Side-chain swaps in a minibinder against a phosphotransferase IIA domain

The target, a phosphotransferase system mannitol/fructose-specific IIA domain from Vibrionales: MITQLTNVNLINNNLQANNKKELFEELAGMLFENNRISSKEAFLADIEIRESQSITSMDGIAYPHSKSKAVTEPAIAVGVKREGIEYGDEDGINPTVFFMIASPDNKGGIEL

The starting binder, 67 residues long: MSELEIKALAYYAAAYIQDAREAAEESGDEGRSEEDILREAEEILSEFTDDEEEIRRIIRRALRLLQ

Predicted starting complex, target first:
Amino acid sequence: MITQLTNVNLINNNLQANNKKELFEELAGMLFENNRISSKEAFLADIEIRESQSITSMDGIAYPHSKSKAVTEPAIAVGVKREGIEYGDEDGINPTVFFMIASPDNKGGIEL
Amino acid sequence: MSELEIKALAYYAAAYIQDAREAAEESGDEGRSEEDILREAEEILSEFTDDEEEIRRIIRRALRLLQ
């Protein structure tokens, strides 16, 4: 499709982040500025919870992701840091390509 | 759907399948089957596309990533 999960405004080939926290903030910022999430802080909290369960990297690619009530439209933010970013362990490979995947949380929650 | 989007979703699906397989193994006789896990992955992908052929393509790619 026409959903445009990603587009030129959601692709940054020259990330400025130098660590994992800055990476998440930079990618979530792109999602927020393009109206795919309603709150950077809420989405980042959900990302951190998911990442704490297991590290989301494989062979030089990282895919931080979460279902979140902050996601207004499904989206993928794409980033490149050619120097790599320390991401955790596994194979000791610092990923250089990042896919931040935002998924709506459509399950009914308790609304206050 | 673009190749970039398909690639990203394949990593997402692979992460889900890997986590679900590990959880099923830990549950022993209460674990869910591989078929159940793949069906769950398809439901997750349905949030991103309603094209069943695209979903199957993404799942096949995810499974190759996990080999």

The site was a largely hydrophobic surface built from target strand residues Ile76, Val78, Phe99 and Ile101, with helical Leu5 and loop residues Met58, Ile61 and Tyr63 nearby. The binder laid the first of its three helices across it, and its second helix contributed Phe48. All structures and verdicts on binding here came from computer prediction, with nothing measured.

Each round made two swaps in the parent, the best binder so far. Swaps were carried forward only where a new parent is named.

Round 1. Glutamate 5 to proline was paired with isoleucine 44 to alanine. Glu5 had lain against target Leu5 and Thr6 and hydrogen-bonded to their backbone, while Ile44 had no lasting contact. The modelled interface improved, and this variant became the parent. The binder shifted, setting Pro5 against target Ile2 and Thr6, and Ala44 against Ile110 and Leu112. Binder Leu9, Tyr16 and Glu43 gained contacts too. Proline is often tolerated near a helix's start, and a smaller residue 44 may have let the second helix approach, but neither swap could be credited alone.

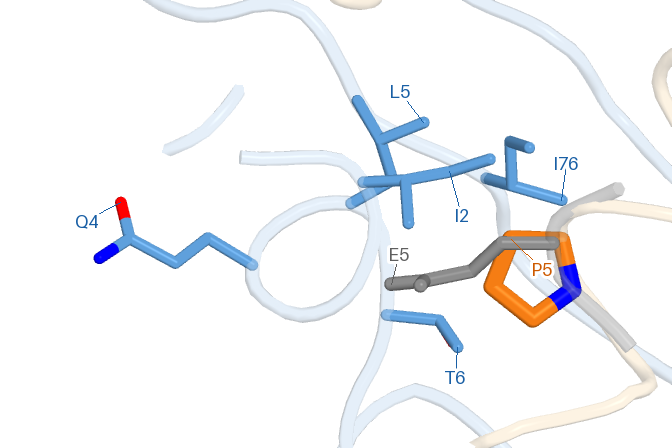
Glutamate 5 to proline near target Ile2, Leu5 and Thr6, with the old side chain gray, the new one orange and target residues blue. Each close-up shows one of several predicted models, with close polar atoms joined by dashes; a bond that most other predictions lack is treated as absent in the text.

Round 2. The swaps were leucine 4 to asparagine and glutamate 47 to valine. Leu4 had rested on target Ile11 and Phe99, and Glu47 had grazed Pro74, Asn106 and Gly109. Predicted binding was weaker. Asn4 kept target Phe99 but traded Ile11 for Val78, and Val47 met Pro104. Placing a polar amide among hydrophobic side chains was a plausible cost, though valine may have contributed.

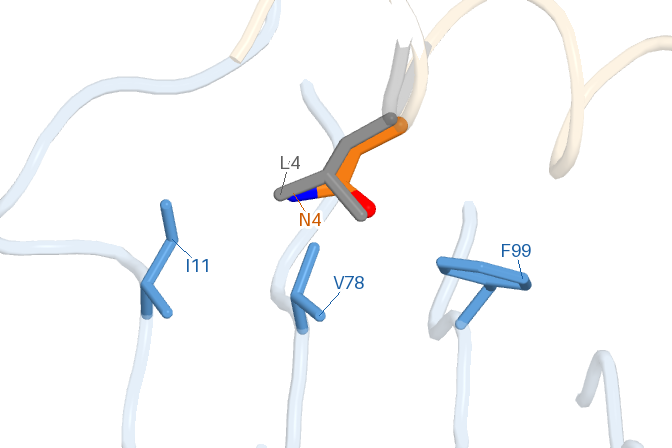
Leucine 4 to asparagine beside target Ile11, Val78 and Phe99.

Round 3. Alanine 14 to glutamine came with glutamate 47 to leucine. Both old residues made only glancing contacts, Ala14 with target Met58 and Glu47 with Pro74, Asn106 and Gly109. The variant ranked far worse. It could not be placed reliably on the target, so there were no contacts to explain the loss.

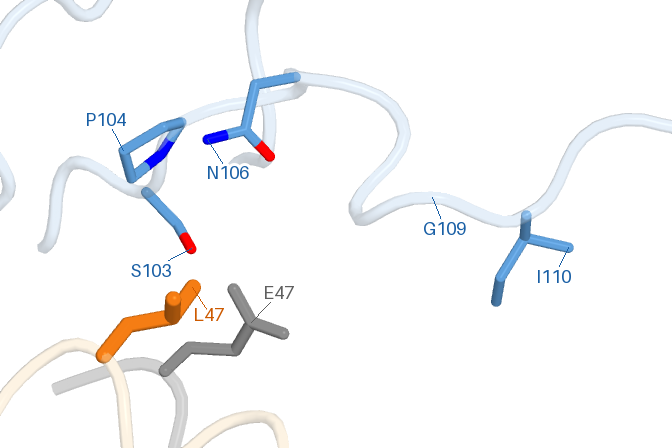
Glutamate 47 to leucine near target Ser103, Pro104, Asn106 and Gly109.

Round 4. Leucine 9 to glutamate was tried with glutamate 43 to tryptophan. Leu9 had touched target Ile2 and Ile76, and Glu43 had touched Ile110. The modelled interaction got much weaker. In a shifted pose, Glu9 reached only target Leu5, Trp43 found no stable partner, and binder Lys7 left target Phe99. A carboxylate is costly to shield from water, which may have displaced the helix from its nonpolar seat.

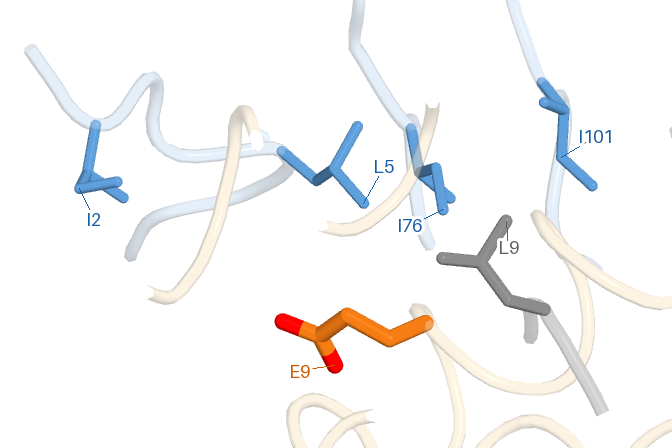
Leucine 9 to glutamate among target Ile2, Leu5, Ile76 and Ile101.

Round 5. This round combined leucine 4 to glutamate with glutamate 54 to tryptophan. Leu4 had sat against target Ile11 and Phe99, and Glu54 against Ile2. The modelled interface deteriorated sharply. Glu4 lost both partners and touched only target Val78. Trp54 stayed on target Ile2, but binder Pro5 came off it. Charge in a hydrophobic patch was the likelier problem, although the tryptophan may also have crowded its surroundings.

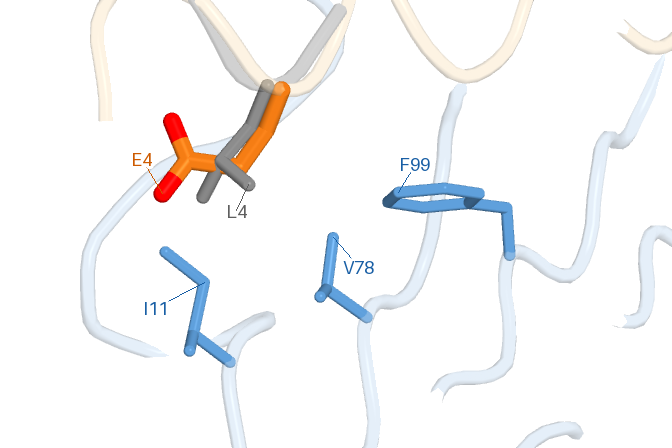
Leucine 4 to glutamate beside target Ile11, Val78 and Phe99.

Round 6. Isoleucine 6 to arginine accompanied tyrosine 16 to aspartate. The old residues had contacted target Ile2 and Leu112, respectively. Predicted binding was essentially unchanged. Arg6 only brushed target Ile2 and Asp16 made no lasting contact, while binder Asp19 formed a salt bridge with target Arg50. Either the old contacts mattered little or gains elsewhere offset their loss.

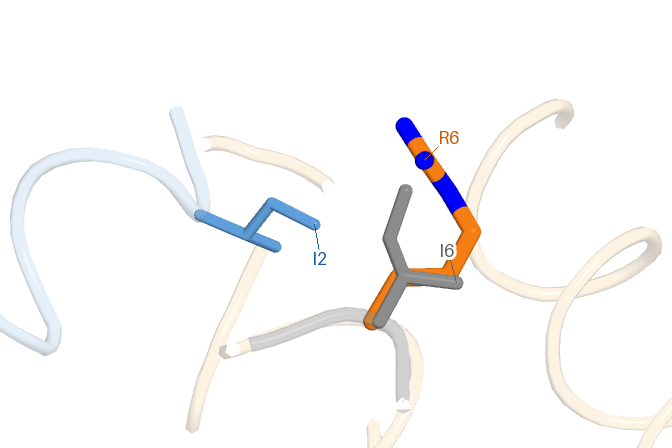
Isoleucine 6 to arginine next to target Ile2.

Round 7. The pair was isoleucine 6 to valine and alanine 14 to arginine. Ile6 had leaned on target Ile2, and Ala14 had skimmed Met58. The result ranked worse. Val6 hardly reached target Ile2, while Arg14 lay against Met58 and hydrogen-bonded to Tyr63. The Asp19 salt bridge reappeared, but binder Ala15 lost target Tyr63. Since position 6 had seemed tolerant, the long arginine was the likelier cause, perhaps by disturbing its neighbour's fit.

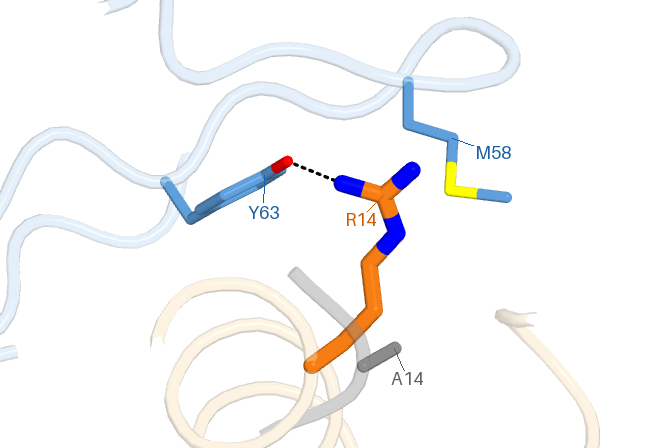
Alanine 14 to arginine beside target Met58 and Tyr63.

Round 8. Leucine 4 to phenylalanine was joined by phenylalanine 48 to tyrosine. Leu4 had contacted target Ile11 and Phe99, and Phe48 had nestled among Leu5, Pro74, Ile101 and Ser103. These swaps were expected to reduce affinity greatly. Tyr48 kept the same neighbours, but Phe4 lost target Ile11, and binder Tyr16 and Glu43 released target Leu112 and Ile110. A buried hydroxyl at 48 or an ill-fitting ring at 4 could each have been responsible.

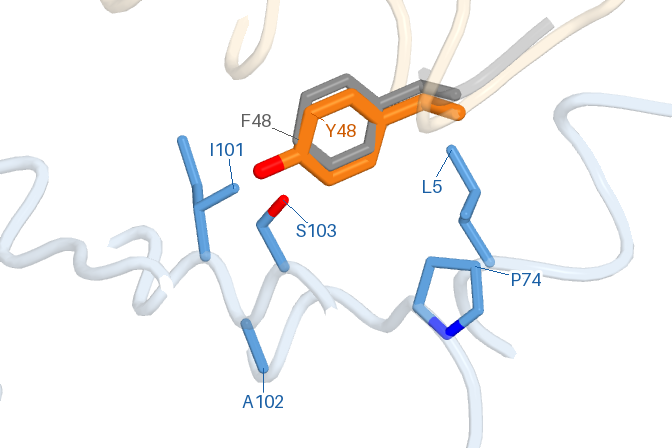
Phenylalanine 48 to tyrosine among target Leu5, Pro74, Ile101 and Ser103.

Round 9. Alanine 44 to tyrosine went in with glutamate 54 to arginine. Ala44 had met target Ile110 and Leu112, and Glu54 had met Ile2. Predicted binding was far weaker, and no dependable arrangement of the complex emerged. A ring may not have fitted where a methyl group had sufficed, though the charge reversal at 54 was not tested separately.

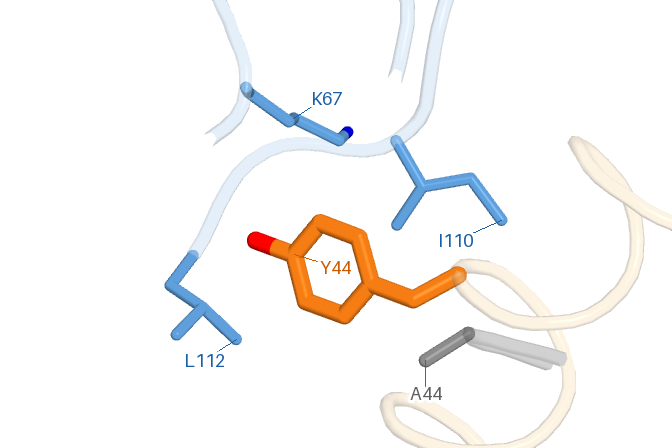
Alanine 44 to tyrosine near target Lys67, Ile110 and Leu112.

Round 10. The swaps were tyrosine 12 to glutamine and phenylalanine 48 to asparagine. Tyr12 had covered target His65, Ile101 and Leu112, and Phe48 had touched Leu5, Pro74, Ile101 and Ser103. The ranking fell steeply, with the binder's position left uncertain. Replacing both rings with amides probably removed too much nonpolar cover from target Ile101.

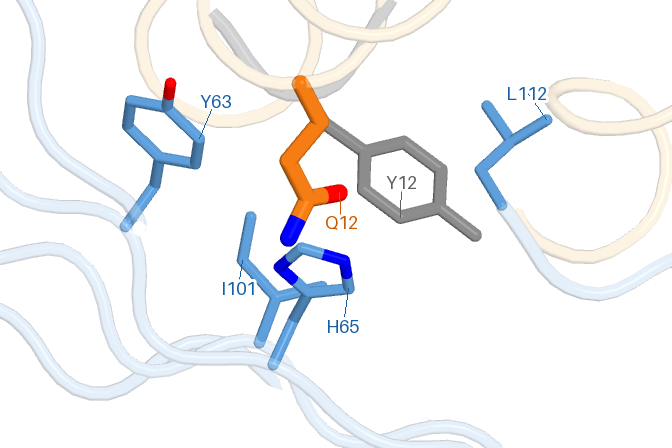
Tyrosine 12 to glutamine, laid onto the parent's pose, near target Tyr63, His65, Ile101 and Leu112.

Round 11. Alanine 8 to tyrosine was combined with alanine 15 to valine. Ala8 had faced target Ile76 and Phe99, and Ala15 had faced Tyr63. This variant ranked much worse, and no trustworthy binding geometry was found. Where alanine already reaches the target, a larger side chain can prop the helix away, and that may have happened at either position.

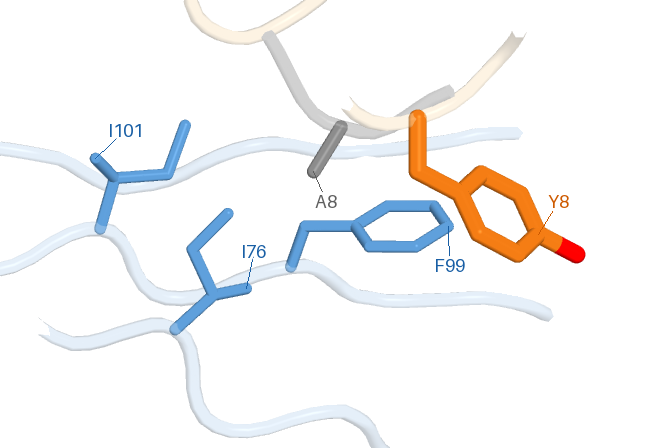
Alanine 8 to tyrosine against target Ile76, Phe99 and Ile101.

Round 12. Alanine 8 to tyrosine was tried again, now with alanine 15 to proline. As before, the alanines had touched target Ile76 and Phe99, and Tyr63, respectively. The modelled interaction became far weaker. The binder adopted a different pose, with Tyr8 on target Thr6 and Ile76, and Pro15 on Tyr63, His65 and Ile101. The shared tyrosine suggested crowding at position 8, but a mid-helix proline, which breaks backbone hydrogen bonding, was also suspect.

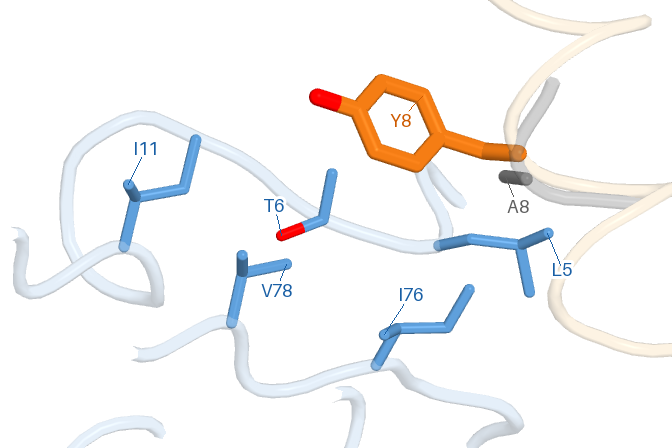
Alanine 8 to tyrosine, with the parent binder laid onto the new pose, near target Leu5, Thr6, Ile11 and Ile76.

Round 13. Lysine 7 to leucine was paired with alanine 13 to leucine. Lys7 had lain along target Phe99, and Ala13 had grazed Leu112. The ranking held about level. Both leucines reproduced the old contacts, suggesting that lysine's hydrocarbon stem had already served the purpose. A new salt bridge from binder Glu47 to target Lys67 brought no evident net gain.

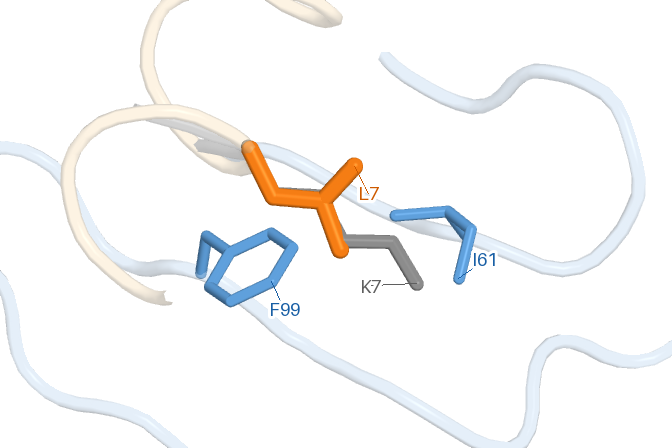
Lysine 7 to leucine beside target Ile61 and Phe99.

Round 14. Alanine 14 to aspartate came with glutamate 47 to phenylalanine. Ala14 had been in slight contact with target Met58, and Glu47 with Pro74, Asn106 and Gly109. Predicted binding weakened greatly, and the binder had no well-defined placement. As in round 3, a polar residue at 14 and a large hydrophobic one at 47 had arrived together, leaving the cause unresolved.

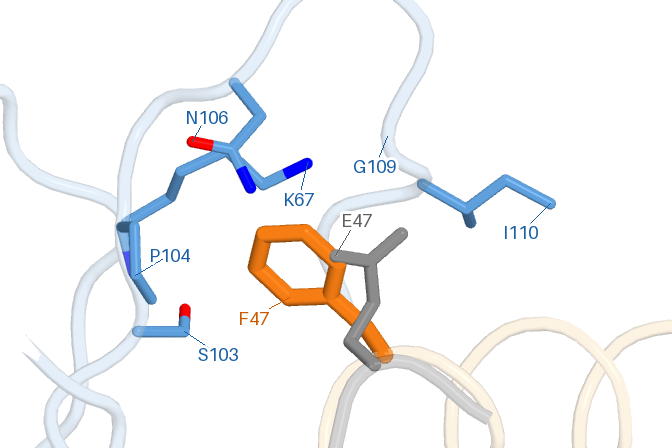
Glutamate 47 to phenylalanine, laid onto the parent's pose, near target Lys67, Pro104, Asn106 and Gly109.

Round 15. The pair was tyrosine 12 to methionine and glutamate 26 to alanine. Tyr12 had rested on target His65, Ile101 and Leu112, whereas Glu26 had no regular partner. The modelled interaction got stronger, and this design became the parent. Met12 kept the same neighbours, and Ala26 stayed clear of the target. Binder Pro5 gained target Leu5, and binder Leu9 gained target Ile101. A flexible, nonpolar methionine may have let the helix settle more snugly than the rigid ring had.

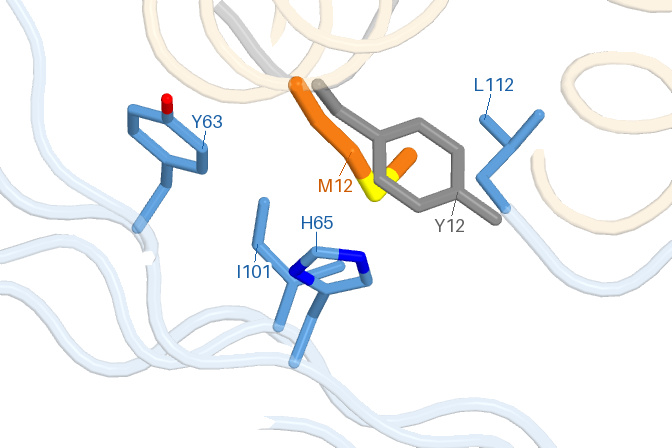
Tyrosine 12 to methionine among target Tyr63, His65, Ile101 and Leu112.

Round 16. Tyrosine 11 to aspartate accompanied glutamate 47 to aspartate. Tyr11 had spanned target Met58, Ile61 and Tyr63, while Glu47 had brushed Lys67, Pro74, Gly108 and Gly109. The modelled interface deteriorated. Asp11 hydrogen-bonded to target Tyr63 but lost Met58 and Ile61. Asp47 formed a salt bridge with target Lys67 and a hydrogen bond with Ser103. These polar gains apparently did not repay the lost aromatic packing.

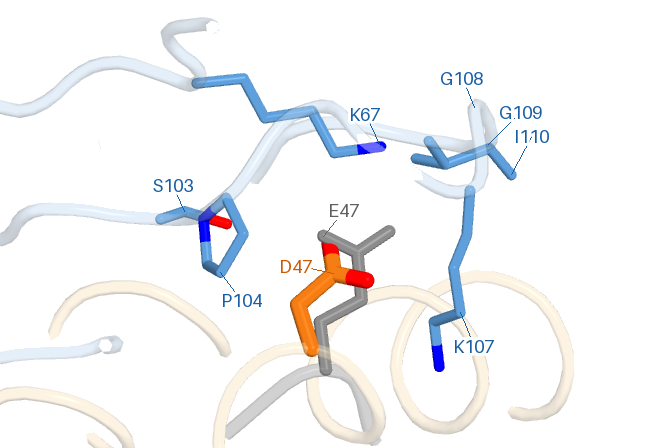
Glutamate 47 to aspartate near target Lys67, Ser103, Gly108 and Gly109.

Round 17. Serine 2 to threonine was tried with arginine 32 to tyrosine. Ser2 had just reached target Thr3, and Arg32, in a binder loop, had no lasting contact. Expected affinity stayed much the same. Thr2 touched target Ile2 and Tyr32 found no partner, so both positions seemed peripheral.

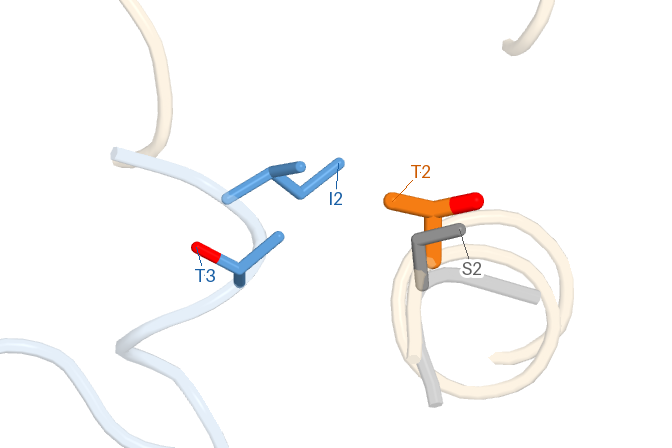
Serine 2 to threonine beside target Ile2 and Thr3.

Round 18. Alanine 26 to glutamate, a reversal, went in with glutamate 52 to proline. Neither old residue had engaged the target. The variant ranked about the same, and neither replacement made a stable contact. Unless the proline masked an effect, this pointed to Met12 as the source of the gain in round 15.

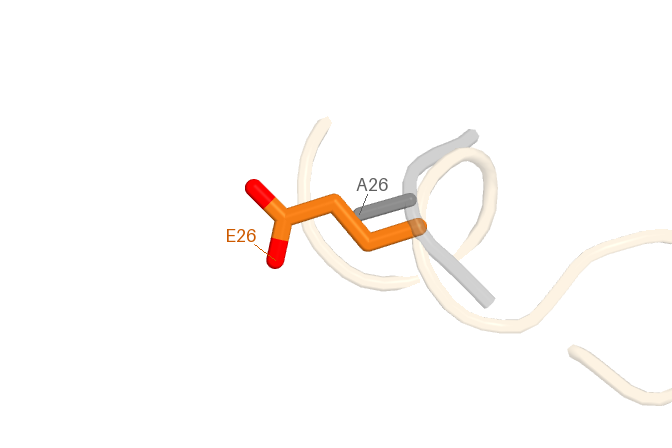
Alanine 26 to glutamate, with no target residue close enough to be drawn.

Round 19. Methionine 12 to arginine was combined with alanine 15 to valine. Met12 had touched target His65, Ile101 and Leu112, and Ala15 had touched Tyr63. A large reduction in affinity was expected. Arg12 hydrogen-bonded to target His65 and the Leu112 backbone, but came close to the like-charged target Arg50. Val15 added target Met58, while binder Leu9 lost target Ile101. Charge repulsion and valine's extra bulk may both have outweighed the added contacts.

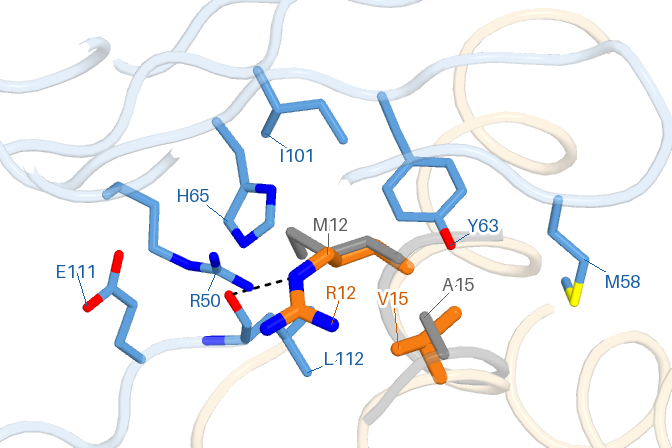
Methionine 12 to arginine and alanine 15 to valine near target Arg50, Met58, Tyr63, His65 and Leu112.

The best design overall was that of round 15, carrying Pro5, Met12, Ala26 and Ala44. It ranked far better than the start, and its interface was predicted with confidence.

Its sequence: MSELPIKALAYMAAAYIQDAREAAEASGDEGRSEEDILREAEEALSEFTDDEEEIRRIIRRALRLLQ

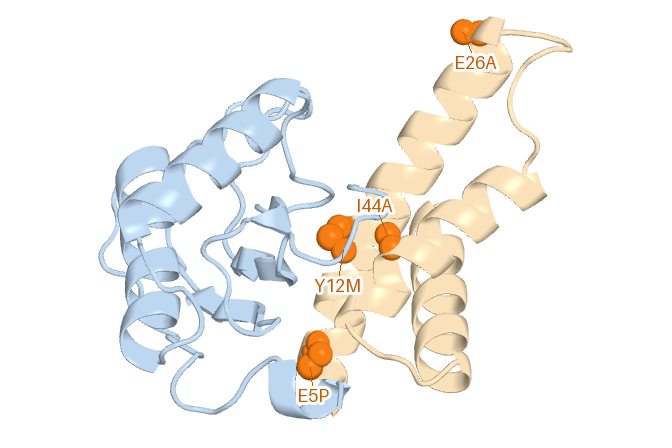
The final complex, with the target pale blue, the binder pale orange and side chains that differ from the start as orange spheres.

The predictions favored a close, mostly nonpolar fit over target Ile76, Phe99 and Ile101. On the first helix, that meant leucine at 4 and 9, small alanines at 8 and 15, an aromatic Tyr11 across target Met58, Ile61 and Tyr63, and a flexible Met12 against His65, Ile101 and Leu112. Binder Pro5 suited the target's N-terminal residues. On the second helix, the favored design held Phe48 against target Leu5, Ile101 and Ser103, and a small Ala44 by Leu112. Binder positions 2, 6, 7, 13, 16, 26, 32 and 52 appeared tolerant of the changes tried.

Because swaps came in pairs, most single-position preferences remained inferences. With that caution, the predictions favored avoiding charges or amides at binder positions 4, 9, 11, 12 and 48, extra bulk at 4, 8, 14, 15, 44 and 48, and hydrophobic replacements for Glu47. New hydrogen bonds and salt bridges did not improve predicted binding when they came at the expense of the existing packing.